The target was a VOC family protein from Myxococcaceae.

Target sequence: MTEPLFKRVDTVFIPVRDLKDAIGWYTWALGFTLRWQSGNYAALNAGETAVTLHQPEGEHRPFGDHAPLNFYASDIEAAHRKLKEAGATVESIQTMPGIRFFDFKDPDGNRLGVCWFPEK

Starting nanobody, numbered sequentially along the chain: EVQLQASGGGFVQPGGSLRLSCAASGYTIDDYIVGWFRQAPGKEREFVSAISPSSSGRTYYADSVKGRFTISRDNSKNTVYLQMNSLRAEDTATYYCAPYRIRTEYNPDGSFDYWGQGTQVTVSS

Predicted complex (target, then binder):
């Protein structure tokens, strides 16, 4: 009998073209807070899990075909409006039994998701 | 304490142009996102445009103004501009600019705050 070796997802890295701009945008558009910045990394609080922005020295390779993560939003309509305001490319909200969601692209072309579902 | 002053409003006919200025004194705005917002009587303040810190020059526009307005920055004058072309009656509003203060663990209240006095734009009355 063994306990799990891996306890949790600590952070998700998001590649960005300009770290200063991305810190501003993610804190403005998504309401995250800056925890620390060092070199070409900046860690943001995203609720229970961190998001870490990374500006690589090489080519920019954004998330493409499918969003690698979903952000949960308690008011998905407000999130949709805020992301439009912040200049994101925002898809229409989709509604399915038990969940509402949409994808958007951040200013660096990363595809990311947003969802809402009733919590118990 | 950071405060920006908007200026350059006036009366124009439909199809006309105006350039608004957003200037700071006492500090450099190069490291701030600077946003333009507008508010017509009886309506909520709405986003118009924003420009990223000077290093990247990335610009953002509300759908209602995209293609007609251009935001820019002049580092030598510590000023952000909003060039408004092809103006329409629905662009009539008081226009405000403000810097964005980054939210941090220590100061989580960052936002577009400290609105200066606005500048009135009136299109054809």
């Amino acid at each position: 009998m063994t306990e799990p070796l891996f306890k949790r997802v600590d952070t998700v890295f998001i590649p960005v073209r300009d770290l200063k701009d991305a810190i501003g945008w993610y804190t403005w558009a998504l309401g995250f807070t800056l925890r620390w910045q060092s070199g070409n990394y900046a860690a943001l609080n995203a609720g229970e899990t961190a998001v870490t922005l990374h500006q690589p020295e090489g080519e920019h390779r954004p998330f493409g075909d499918h969003a690698p993560l979903n952000f949960y939003a308690s008011d998905i309509e407000a999130a949709h409006r805020k992301l439009k305001e912040a200049g994101a490319t925002v898809e229409s909200i989709q509604t399915m039994p038990g969940i509402r969601f949409f994808d958007f692209k951040d200013p660096d072309g990363n595809r990311l998701g947003v969802c809402w579902f009733p919590e118990k | 304490e950071v405060q920006l002053q908007a200026s350059g409003g006036g009366f124009v006919q439909p199809g006309g142009s105006l350039r608004l200025s957003c200037a700071a004194s006492g500090y450099t705005i190069d490291d701030y996102i600077v946003g333009w917002f507008r508010q017509a009587p009886g309506k909520e303040r709405e986003f118009v445009s924003a420009i990223s810190p000077s290093s990247s020059g990335r610009t953002y526009y509300a759908d209602s103004v995209k293609g007609r307005f251009t935001i820019s920055r002049d580092n030598s004058k510590n000023t952000v501009y909003l060039q408004m072309n092809s103006l329409r009656a629905e662009d009539t509003a008081t226009y405000y600019c403000a810097p964005y203060r980054i939210r941090t663990e220590y100061n989580p209240d960052g936002s577009f705050d400290y609105w200066g006095q606005g500048t009135q734009v009136t299109v054809s009355s």

All structures and outcomes here were computed, and none was confirmed by experiment.

The first variant carried R58->G in the binder's CDR2. R58 had rested against target P107 and formed a salt bridge with D108, while lying near the like charge of target R17. Predicted affinity decreased. Glycine made no lasting contact, and binder S52, S55 and S56 lost their hydrogen bonds to target D18 or D21, although S54 gained bonds to D21. The arginine probably helped position the whole loop, which outweighed any repulsion from R17.

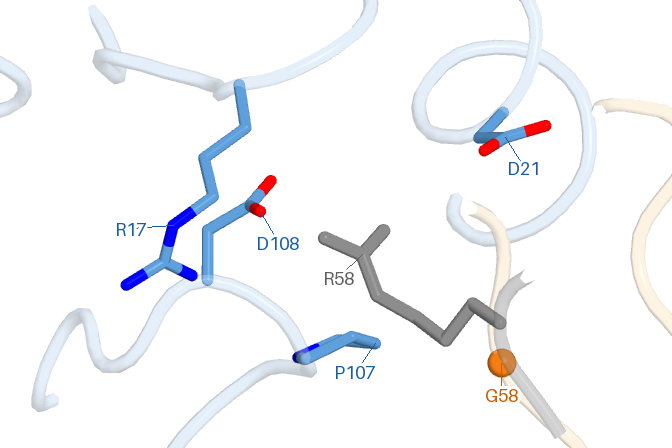
R58->G near target R17, D21, P107 and D108, with the old side chain gray, the new one orange and target residues blue. Each close-up shows one of several predicted models, with close polar atoms joined by dashes; the text goes by what most predictions agree on, which may be fewer bonds.

Y100->W changed a CDR3 residue of the starting design. The tyrosine had lain against G24, T27 and W28 on a target helix, hydrogen bonding to T27 and to the backbones of T27 and W28. The calculation disfavored the mutation. No reliable binding pose emerged, so the new contacts were unknown. Tryptophan's larger ring system may have been hard to fit so close to the helix.

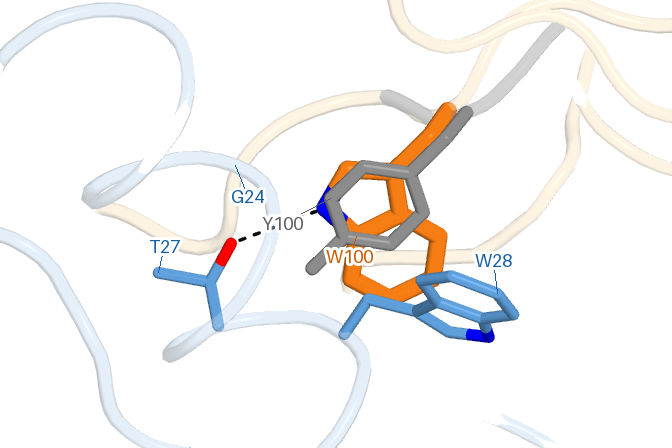
Y100->W beside target G24, T27 and W28.

Y100->R replaced the same ring, which had covered target G24, T27 and W28, with a flexible, positively charged side chain. The predicted loss was large. This complex could not be modelled with confidence either, but a long cation was plausibly a poor match for an uncharged patch of helix.

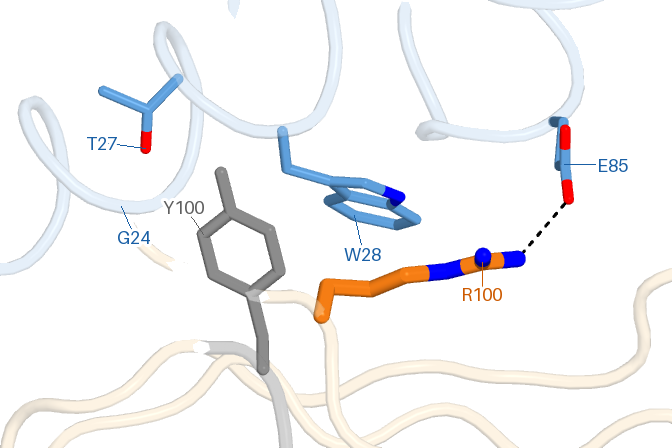
Y100->R with target G24, T27, W28 and E85.

Another variant combined I33->A in CDR1 with Y100->F. Binder I33 had touched target G24, which Y100 also contacted along with T27 and W28. Predicted affinity fell sharply, and the starting design remained the best design so far. There was no dependable pose to inspect. One mutation shortened a hydrophobic side chain and the other removed a hydroxyl, and this variant alone could not separate their effects.

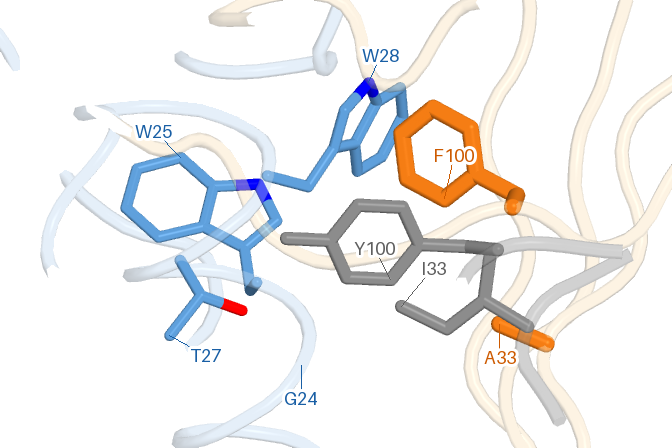
Y100->F and I33->A laid onto the earlier design's pose, with target G24, W25, T27 and W28.

R103->P altered CDR3 where it met a target strand. R103 had contacted target T27, G31 and T33, with one hydrogen bond to the backbone of T27 and another from its own backbone to that of L34. Predicted affinity increased, and this became the best design so far, with P103 carried forward. Proline still lay against T27 and T33 and kept the bond to L34, although the arginine's other contacts disappeared and binder I102 lost touch with T27. The ring probably restrained the loop in a shape suited to the strand. Proline has no amide hydrogen to donate, but its carbonyl can still accept a backbone hydrogen bond.

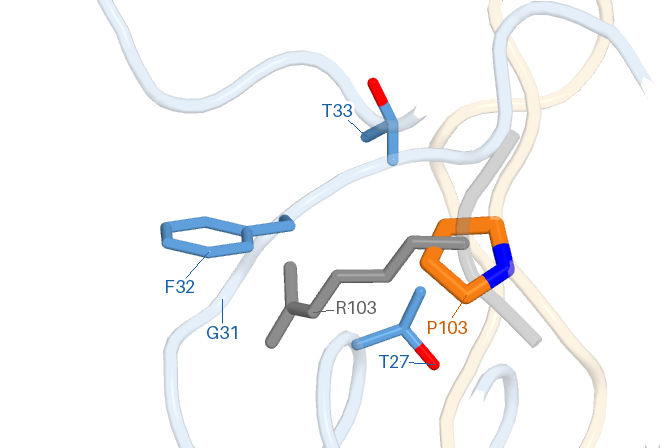
R103->P next to target T27, G31, F32 and T33.

On that background, I33->P was paired with F112->I in CDR3. Binder I33 had sat over target G24, and F112 against target W28. The pair was strongly disfavored by the calculation, and its placement on the target was uncertain. Proline may have distorted the backbone at the end of CDR1, while isoleucine removed an aromatic partner for W28. Either could have contributed.

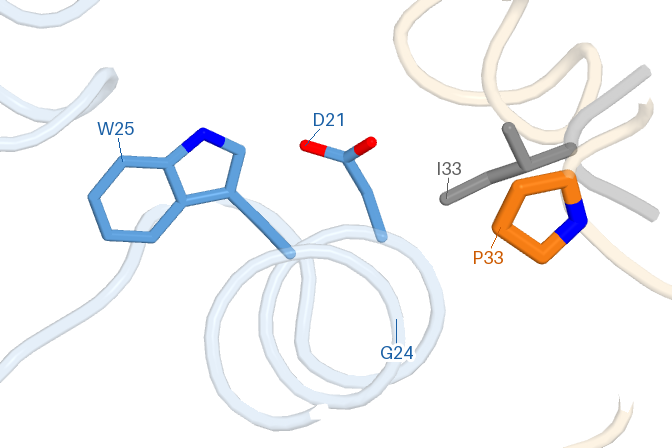
I33->P near target D21, G24 and W25.

Y100->F was then made alone. In the best design so far, the tyrosine touched target G24, T27 and W28 and hydrogen bonded to T27 and the W28 backbone. Predicted affinity was essentially unchanged, and tyrosine was retained. Phenylalanine stayed against T27 and W28 without the hydrogen bonds, suggesting that a ring of this size mattered more than the hydroxyl. This also pointed to I33->A as the likelier cause of the earlier loss with Y100->F, although that variant had lacked P103.

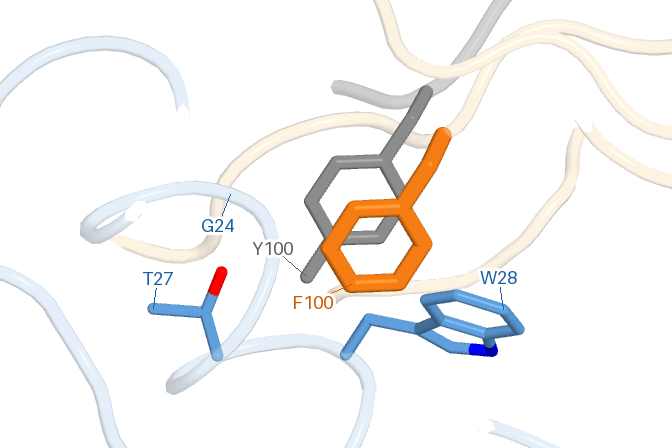
Y100->F alongside target G24, T27 and W28.

S55->Q lengthened a CDR2 side chain that had hydrogen bonded to target D18. The calculation showed no clear preference, so serine stayed. Glutamine found no consistent partner. Elsewhere, binder A50 met target W28, Y60 met P107 and S54 bonded to D21, while binder S56 and R58 gave up contacts with D21. These exchanges may have balanced out, and the bond to D18 appeared dispensable.

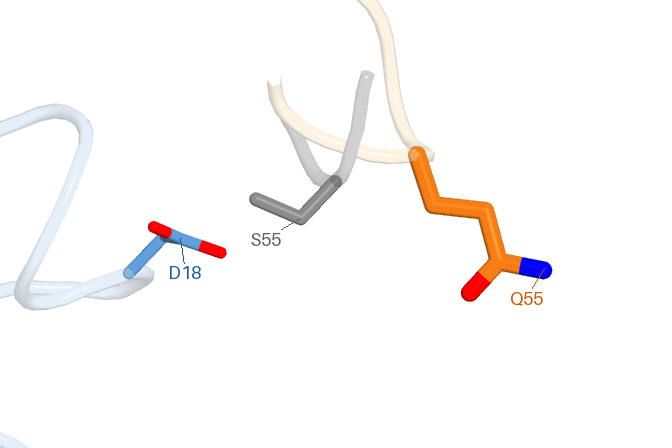
S55->Q and target D18.

D31->Y and I33->S changed CDR1 at two positions. Binder D31 had leaned on target K20 and formed a salt bridge with it, and I33 had covered target G24. The result was a large predicted loss, with no trustworthy pose. Tyrosine could not supply a negative charge for K20, and serine offered little nonpolar surface to the helix, but the share due to each was unresolved.

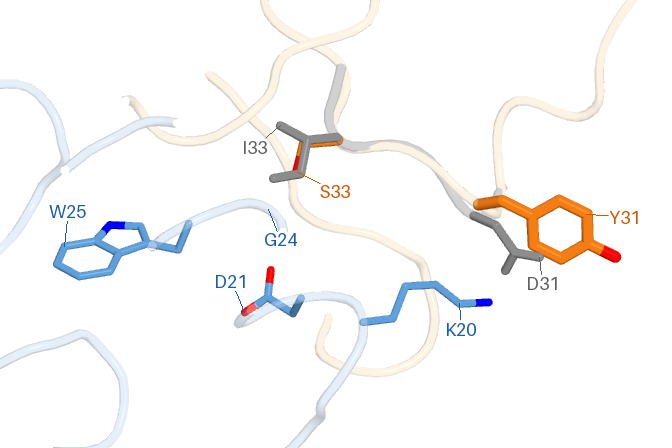
D31->Y and I33->S laid onto the earlier design's pose, with target K20, D21, G24 and W25.

I33->L came together with P103->Y. The isoleucine had contacted target G24, while the proline had touched T27 and T33 and bonded to the L34 backbone. Predicted affinity decreased greatly. Leucine met target W28 in place of G24, and the new tyrosine kept only the backbone bond. Binder Y100 also lost its contact with G24 and its hydrogen bond to T27. Uncovering G24 and freeing the CDR3 backbone were both plausible causes.

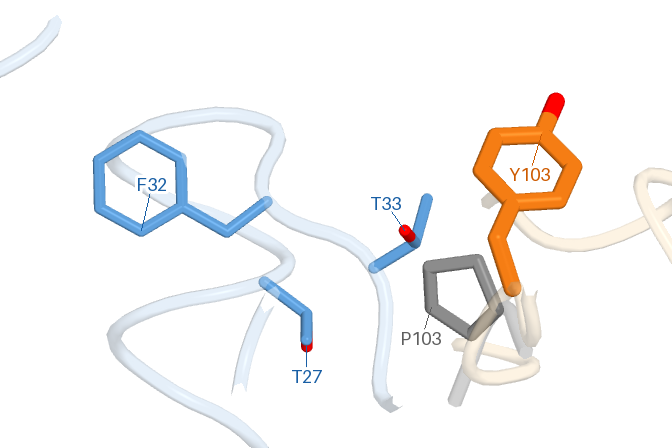
P103->Y beside target T27, F32 and T33.

D31->L and E105->L exchanged two acidic binder residues for hydrophobic ones. D31 had paired with target K20, and E105 in CDR3 had made a backbone hydrogen bond with target L34. This combination was disfavored by the calculation. L31 only grazed K20, and L105 made marginal contact with target L34 and N45. Two polar interactions had apparently been traded for very little packing.

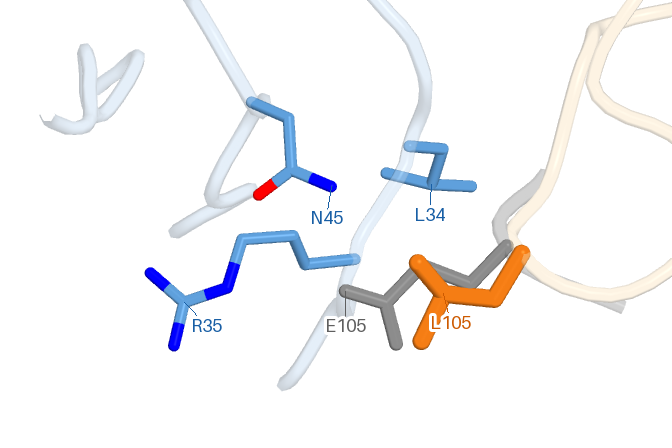
E105->L near target L34, R35 and N45.

E105->Y and F112->Y placed two tyrosines in CDR3, where E105 had bonded to the backbone of target L34 and F112 had rested on target W28. A predicted loss followed. Y112 preserved the contact with W28, whereas Y105 scarcely reached L34 and no longer made the backbone bond. That made position 105 the more obvious suspect, although a cost from the added hydroxyl at 112 could not be excluded.

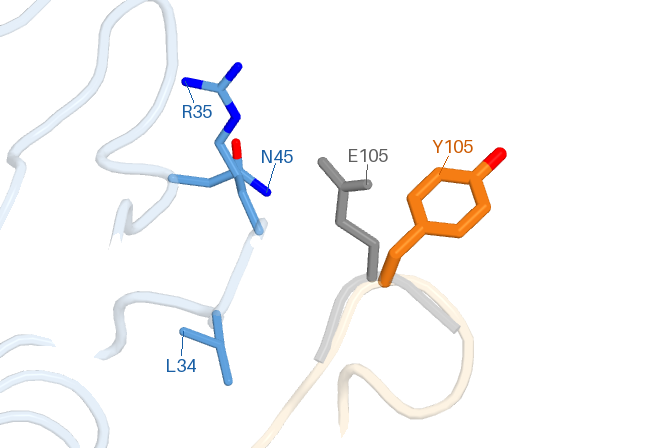
E105->Y with target L34, R35 and N45.

I33->M was combined with Y106->D in CDR3. Binder I33 had touched target G24, while Y106 had no persistent contact with the target. The predicted gain was large, and both mutations were carried forward in the new best design so far. Methionine reached both G24 and W28, D106 remained without a regular partner, and a salt bridge between binder R58 and target D21 was lost. Glycine leaves a hollow on a helix surface, and the flexible, unbranched methionine may have filled it while extending to the tryptophan one turn away. Neither mutation was tested alone, however, and D106 could have helped through loop shape or overall charge.

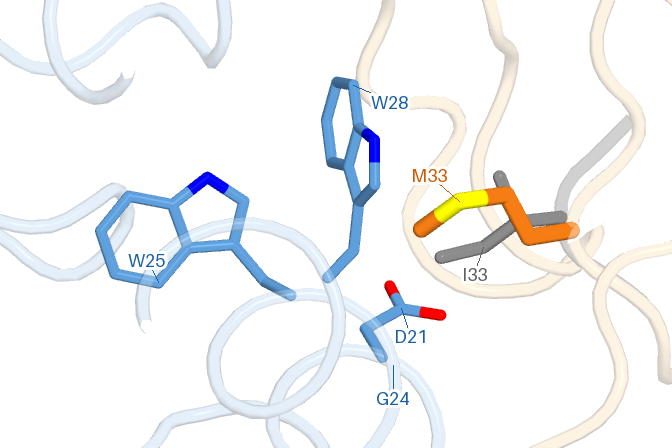
I33->M among target D21, G24, W25 and W28.

D31->N and Y100->D were introduced into that design. D31 had formed the salt bridge with target K20, and Y100 had spanned target G24, T27 and W28, hydrogen bonding to the latter two. Predicted affinity went down. Asparagine kept a hydrogen bond to K20, but D100 only brushed the three helix residues, and binder M33 lost contact with G24. The short, charged aspartate probably could not replace the ring's packing, and the missing charge at 31 may have added to the cost.

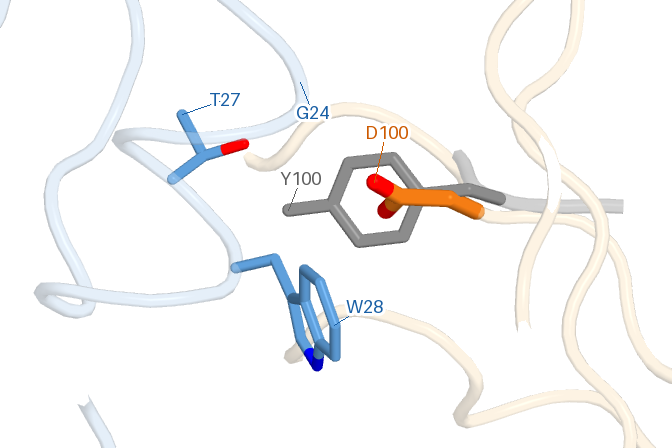
Y100->D by target G24, T27 and W28.

P103->A removed the binder's proline ring, which had lain against target T27 and T33 beside the backbone bond to L34. The calculation disfavored alanine. It kept the bond and the T33 contact but no longer reached T27. Since the backbone bond survived, proline's advantage probably came from its rigidity, its compact fit against T27, or both.

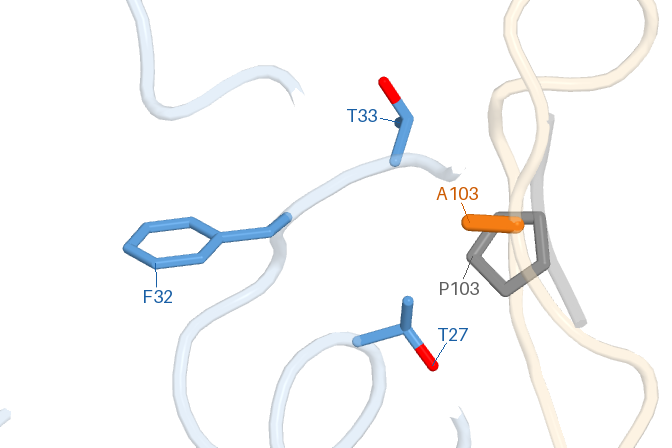
P103->A next to target T27, F32 and T33.

P103->L was paired with F112->G. The proline had contacted target T27, T33 and L34, and the phenylalanine had pressed against target W28. Predicted affinity dropped steeply, and the binder shifted on the target. Leucine touched T27, W28 and G31 and had backbone hydrogen bonds with T27 and L34, while glycine held no stable contact. Binder M33 left G24 and W28 for D21, framework F47 lost W28 and gained target G87, and S56 bonded to target D18. The new contacts apparently could not make up for dismantling the cluster around W28, though either mutation might have driven the shift.

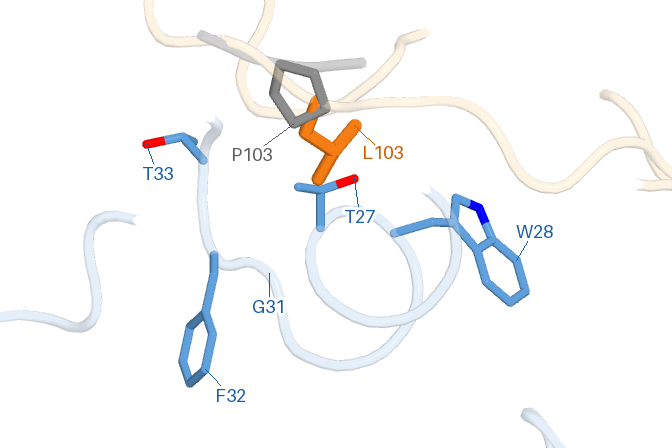
P103->L with target T27, W28, G31, F32 and T33.

The best design overall carried I33->M, R103->P and Y106->D. It showed a large predicted gain over the start, and its interface was modelled with confidence.

Final sequence: EVQLQASGGGFVQPGGSLRLSCAASGYTIDDYMVGWFRQAPGKEREFVSAISPSSSGRTYYADSVKGRFTISRDNSKNTVYLQMNSLRAEDTATYYCAPYRIPTEDNPDGSFDYWGQGTQVTVSS

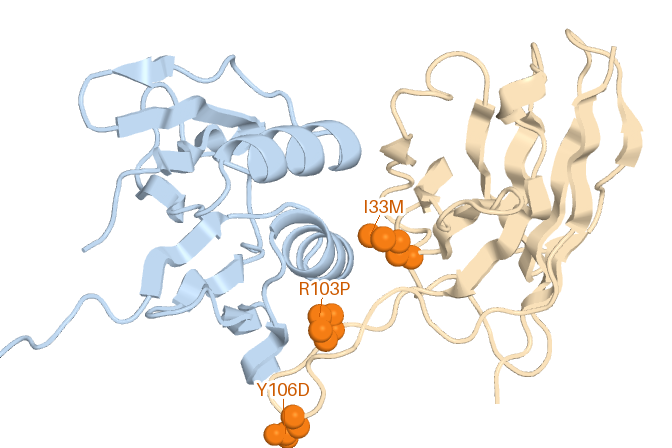
The whole final complex, with the target pale blue, the binder pale orange and the side chains that differ from the start as orange spheres.

The predictions favored a binder that covered target G24, T27 and W28 with well-fitted hydrophobic side chains. Binder M33, F47, Y60, Y100 and F112 all gathered around W28. Position 100 did best with a single aromatic ring, either tyrosine or phenylalanine, and position 33 with a methionine spanning G24 and W28, seen only together with D106. At the target strand, proline was preferred at binder position 103, and both P103 and E105 made backbone hydrogen bonds with L34. Around this core, the favored design paired binder D31 with target K20 and binder R58 with target D108, while position 55 accepted serine or glutamine.

The calculation argued against glycine at binder position 58, tryptophan or arginine at 100, and alanine at 103. Less certainly, because the mutations came in pairs, it also disfavored small residues, proline or leucine at 33, aspartate at 100, bulky replacements for P103, removal of the acids at 31 and 105, and loss of the aromatic ring at 112.